Interviewer: The target is a DNA polymerase III gamma subunit domain-containing protein from Candidatus Nealsonbacteria bacterium CG23_combo_of_CG06-09_8_20_14_all_36_125.

Target sequence: MELVSKFCDFLCQKKASEAINFLNEITEKGSDLQEFAKILINYLRQALILRLSGLSAKEAENPLITGLTKEEFQKLEKQAFAFTEGELRNILNLFLEAENKMKYSPIPQLPLELAIIESCGIT

Starting nanobody, numbered sequentially: QVQLVESGGGLVQVGGSLRLSCVVSGSDFSLSNVGWYRQAPGKRREMVADIRPYDVTFYAGSVKGRFTISRDNAKKTSYLQMNNVKPEDTGVYYCRLEKYGDYWGQGTQVTVSS

All structures and binding effects here are computed, not measured.

What does K99→H do in the binder's CDR3?

Designer: It is predicted to boost binding and becomes the reference. Lysine forms a salt bridge with target E77 and packs against both E77 and F81, while histidine keeps only F81. The contacts don't explain the gain, but the salt bridge appears dispensable.

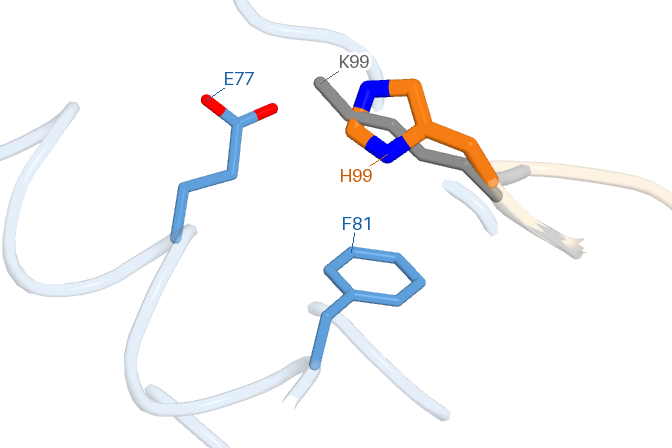
K99→H beside target E77 and F81, with the old side chain gray, the new one orange and target residues blue. Throughout, dashed lines are the polar contacts of just the one model drawn; the discussion ignores those that don't recur across predictions.

Interviewer: And H99→L at the same position?

Designer: Predicted binding is about unchanged, so histidine stays. Leucine also rests against target F81, suggesting that either side chain can supply this contact. Elsewhere, binder N33 loses its hydrogen bond to the F81 backbone.

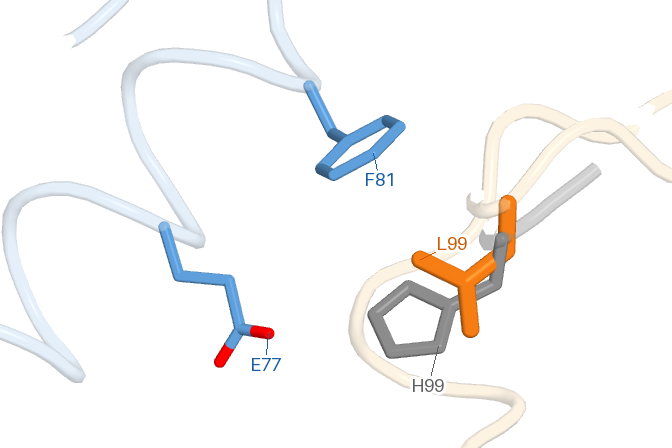
H99→L with target E77 and F81.

Interviewer: What about N33→T in CDR1?

Designer: The calculation strongly disfavors it. Asparagine hydrogen-bonds to the backbone of target F81, whereas the threonine design has no reliable pose. The previous design loses that bond without cost, so its loss alone is an unlikely explanation.

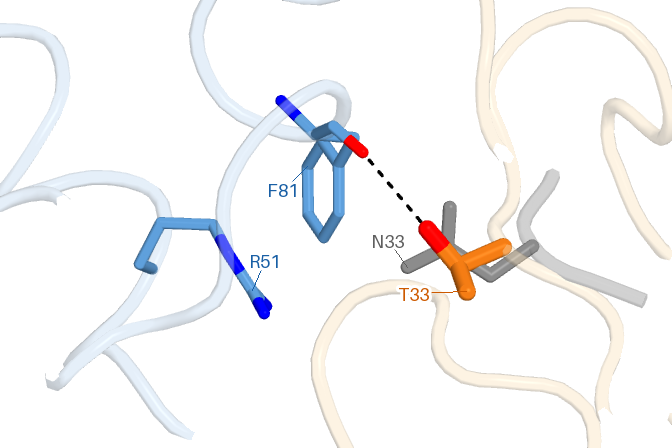
N33→T with target R51 and F81.

Interviewer: How do P53→W and V56→K fare in CDR2?

Designer: Together they are predicted to diminish binding sharply. Proline sits against target F81 and valine grazes C12, but the new design cannot be placed with confidence. Tryptophan may be too bulky, or lysine unwelcome near target K14; the pair doesn't tell us which.

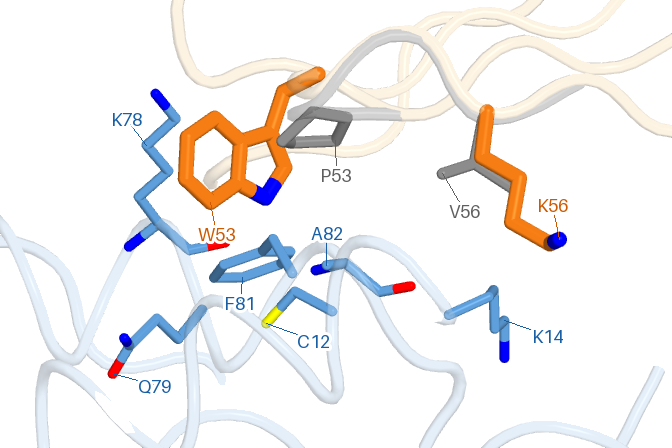
P53→W and V56→K laid onto the earlier pose, with target C12, K14, K78, Q79, F81 and A82.

Interviewer: Suppose we combine N33→D with R52→I in CDR2?

Designer: That is heavily disfavored by the calculation, with no dependable pose. Binder R52 packs against target A82, hydrogen-bonds to its backbone and forms a salt bridge with E87. Isoleucine cannot supply those polar interactions, and aspartate lacks the hydrogen-bond donor that asparagine can offer the F81 backbone. Either loss could contribute.

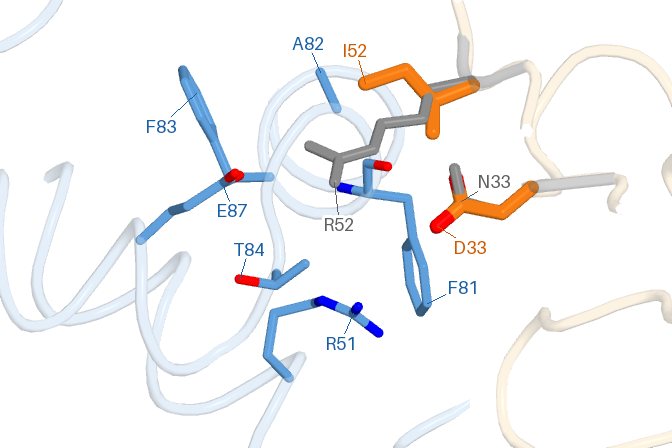
R52→I and N33→D laid onto the earlier pose, with target R51, F81, A82, F83, T84 and E87.

Interviewer: What happens with Y54→L in CDR2 and Y100→V in CDR3?

Designer: Predicted binding is greatly diminished, and the placement becomes uncertain. Binder Y54 hydrogen-bonds to target D9 and lies against C12, Q13, K78, Q79 and A82. Binder Y100 hydrogen-bonds to target E77 and also contacts L55, S56 and F81. The smaller aliphatic side chains offer neither a broad ring nor a hydroxyl, which plausibly accounts for the drop.

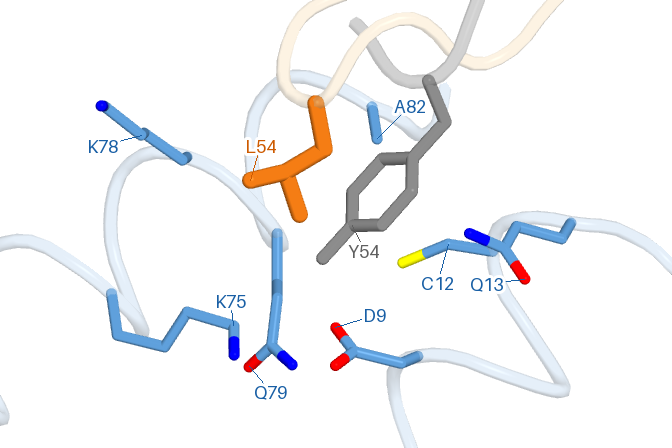
Y54→L with target D9, C12, Q13, K75, K78, Q79 and A82.

Interviewer: How about N33→I with D55→G in CDR2?

Designer: The calculation favors this pair, making it the reference. Isoleucine trades the backbone hydrogen bond for packing against target F81 and T84, where its nonpolar surface may fit better than threonine's smaller one. Binder position 55 has no stable contact before or after, though glycine could let the loop adjust. Binder V56 now meets target Q13 and K14, while binder E98 loses contact with F81. Neither replacement can take sole credit.

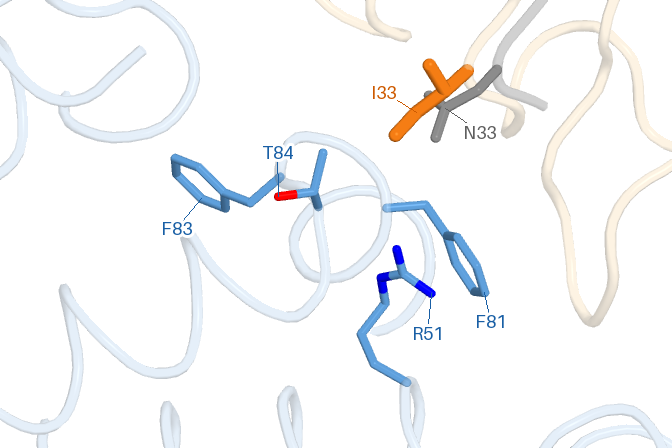
N33→I with target R51, F81, F83 and T84.

Interviewer: What comes of Y54→V with Y100→R?

Designer: A steep decline in predicted binding, with no trustworthy pose. Valine cannot reproduce the binder tyrosine's hydrogen bond to target D9. Arginine could in principle pair with target E77, but may be a poor substitute for a ring lying against L50, G54, L55 and F81.

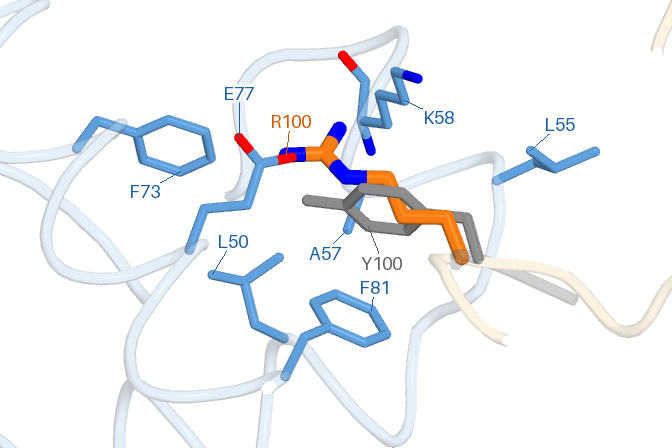
Y100→R laid onto the earlier pose, with target L50, L55, A57, K58, F73, E77 and F81.

Interviewer: And F58→H in CDR2?

Designer: This replacement is predicted to boost binding and joins the reference. Phenylalanine packs against target T123. Histidine preserves that contact and adds a hydrogen bond to target K14, so a ring with polar atoms seems to suit this spot.

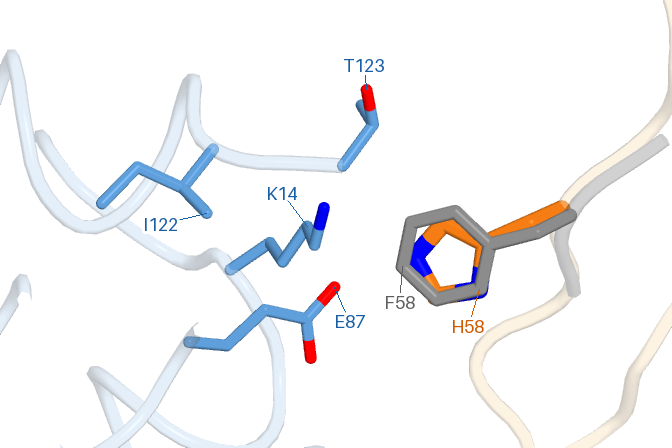
F58→H with target K14, E87, I122 and T123.

Interviewer: What about L31→I in CDR1 with E98→D in CDR3?

Designer: The pair is favored by the calculation, and both carry forward. Isoleucine retains leucine's contact with target K78 and also reaches E77. Aspartate keeps the salt bridge to target R51 with a shorter side chain, while binder H99 loses its F81 contact. The extra packing or a less flexible bridge might help, but their effects aren't separated.

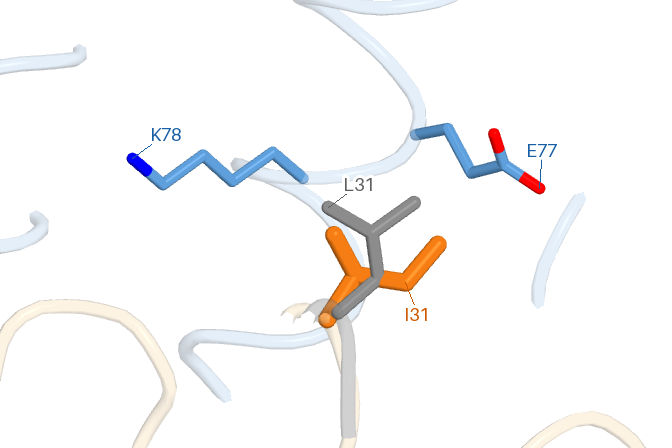
L31→I with target E77 and K78.

Interviewer: How do Y100→K and Y103→N do, both in CDR3?

Designer: They are predicted to diminish binding. Lysine forms a salt bridge with target E77 but gives up tyrosine's packing across L50, G54, L55, K58 and F81. Binder R52 also loses its packing against A82. Binder position 103 has no lasting contact in either form, so the likelier cause is that a charge pair cannot make up for the ring.

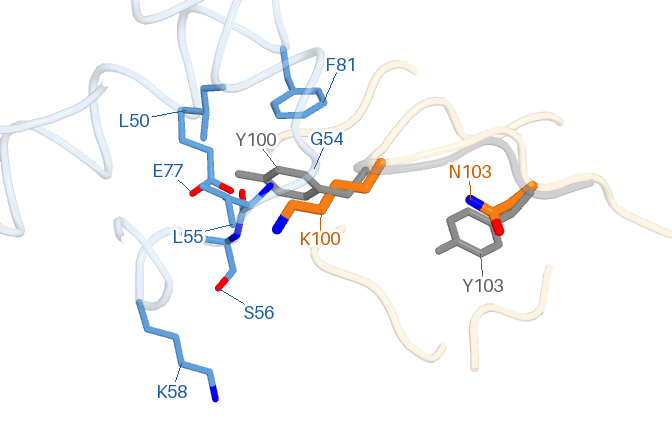
Y100→K and Y103→N with target L50, G54, L55, S56, K58, E77 and F81.

Interviewer: What of R52→Q with Y100→G?

Designer: Here the calculation is strongly unfavorable and settles on no convincing pose. Glutamine lacks arginine's charge for the salt bridge to target E87, and glycine leaves no side chain to cover the patch around E77 and F81. Both losses could matter.

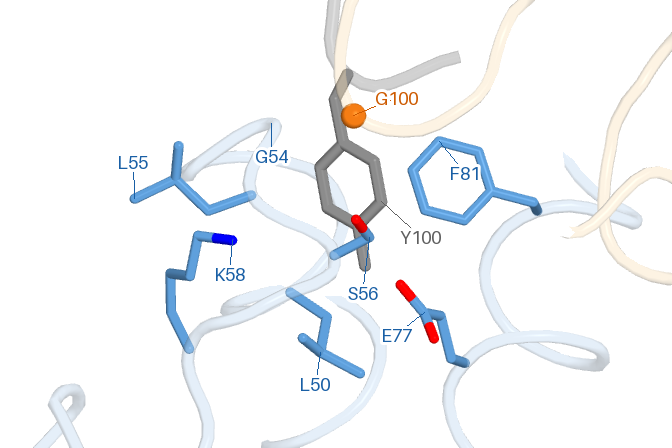
Y100→G with target L50, G54, L55, S56, K58, E77 and F81.

Interviewer: And Y54→D with D98→N?

Designer: Binding is predicted to diminish severely, and the binder's position is unresolved. Aspartate would replace tyrosine's broad packing with a negative charge near target D9, itself acidic. Asparagine meanwhile removes the charge that pairs with target R51.

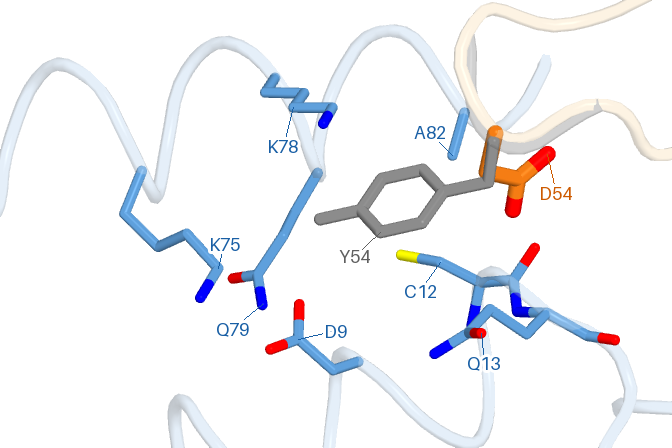
Y54→D laid onto the earlier pose, with target D9, C12, Q13, K75, K78, Q79 and A82.

Interviewer: What if Y54→S accompanies D98→N?

Designer: This too is strongly disfavored, with no credible modelled pose. Serine is neutral, so repulsion from target D9 is unlikely to be the whole story of the previous design. Its hydroxyl probably falls short of where tyrosine's reaches. Both designs also remove the charge facing target R51, so the cause remains ambiguous.

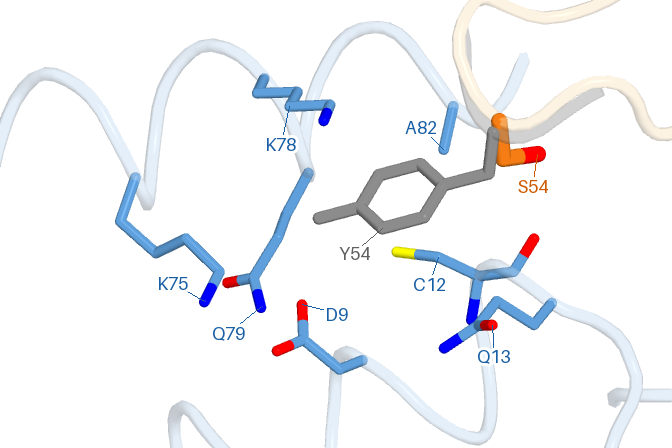
Y54→S laid onto the earlier pose, with target D9, C12, Q13, K75, K78, Q79 and A82.

Interviewer: How does P53→Y with Y100→T turn out?

Designer: The calculation disfavors it by a wide margin. Proline contacts target K78, F81 and A82, but the incoming tyrosine keeps only K78. Threonine touches only target G54 and lacks the hydrogen bond to E77. Although binder I33 gains F83, binder R52 and Y54 lose packing against A82 and Q79 respectively, suggesting a disturbance beyond the replaced positions.

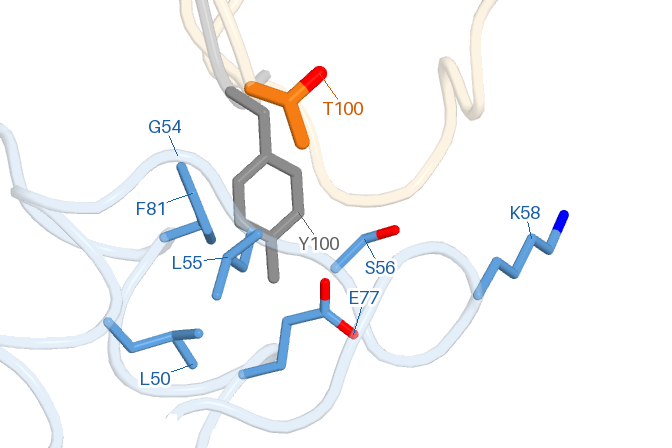
Y100→T with target L50, G54, L55, S56, K58, E77 and F81.

Interviewer: What about I33→V with Y100→D?

Designer: A large loss of binding is predicted. Isoleucine rests against target T84, whereas valine only brushes F81. Aspartate holds none of tyrosine's contacts, perhaps because it is short and shares the charge of target E77. Binder H99 picks up a hydrogen bond to E77, while binder P53 loses contact with A82.

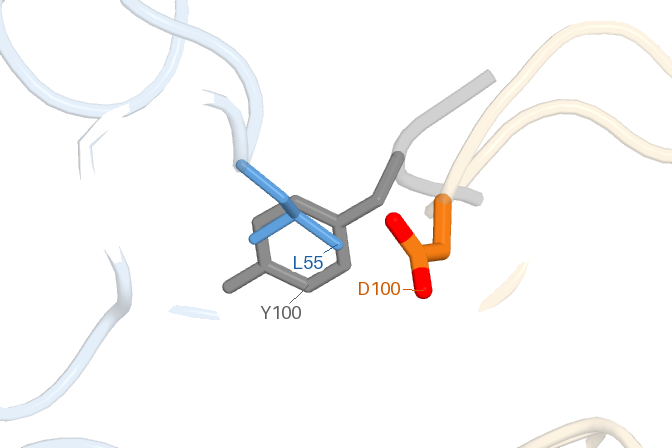
Y100→D near target L55, with the old binder laid onto the new pose.

Interviewer: And P53→V?

Designer: The calculation rates it about level with the reference, so proline stays. Valine keeps target K78 and F81 but loses A82, while binder I31 gains F81. A compact nonpolar side chain seems sufficient here.

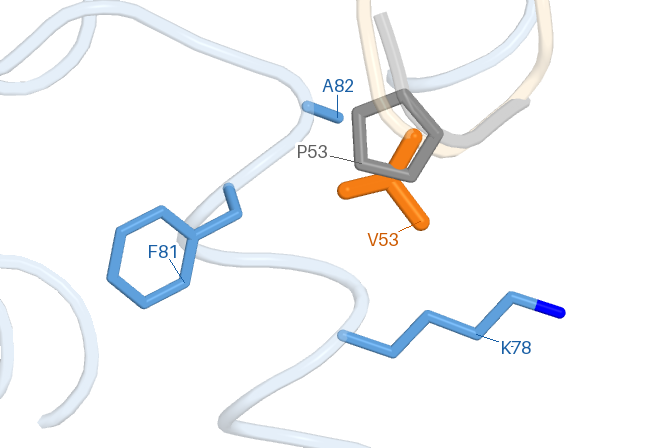
P53→V with target K78, F81 and A82.

Interviewer: Which design comes out best overall?

Designer: The one carrying L31→I, N33→I, D55→G, F58→H, E98→D and K99→H. It is strongly favored over the start, with a confidently predicted interface. In this model, binder H58 hydrogen-bonds to the backbone of target T123 instead of to K14.

Its sequence is: QVQLVESGGGLVQVGGSLRLSCVVSGSDFSISIVGWYRQAPGKRREMVADIRPYGVTHYAGSVKGRFTISRDNAKKTSYLQMNNVKPEDTGVYYCRLDHYGDYWGQGTQVTVSS

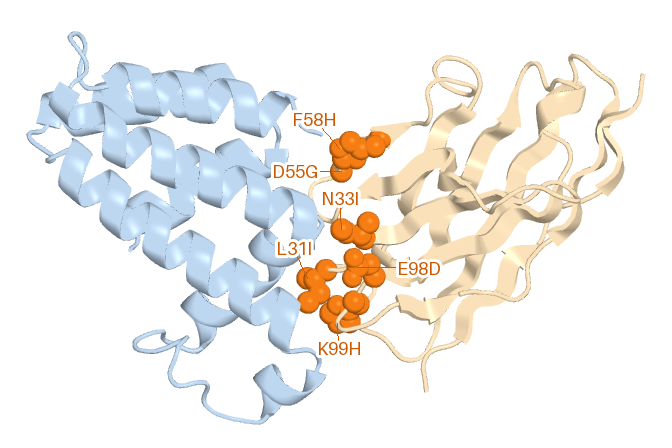
The final complex, with the target pale blue, the binder pale orange and side chains that differ from the start as orange spheres.

Interviewer: So what does this target want from a binder?

Designer: The predictions favor broad rings with hydrogen-bonding tips at binder positions 54 and 100. Y54 lies across target C12, Q13, K78, Q79 and A82 while bonding to D9, and Y100 covers L50, G54, L55, K58 and F81 while bonding to E77. The favored designs also keep complementary charges, with binder R52 facing target E87 and an acid at binder position 98 facing R51.

Around these, the calculation favors isoleucine at binder positions 31 and 33, proline or valine at 53, and histidine at 58. Histidine at 99 is preferred to lysine, with leucine comparable when tried.

The predictions argue against threonine at 33 and against designs that put bulky rings at 53, remove the charge at 52 or 98, or swap either tyrosine for a smaller or charged residue. Apart from threonine at 33, those warnings come from paired replacements, so each position's share is an inference.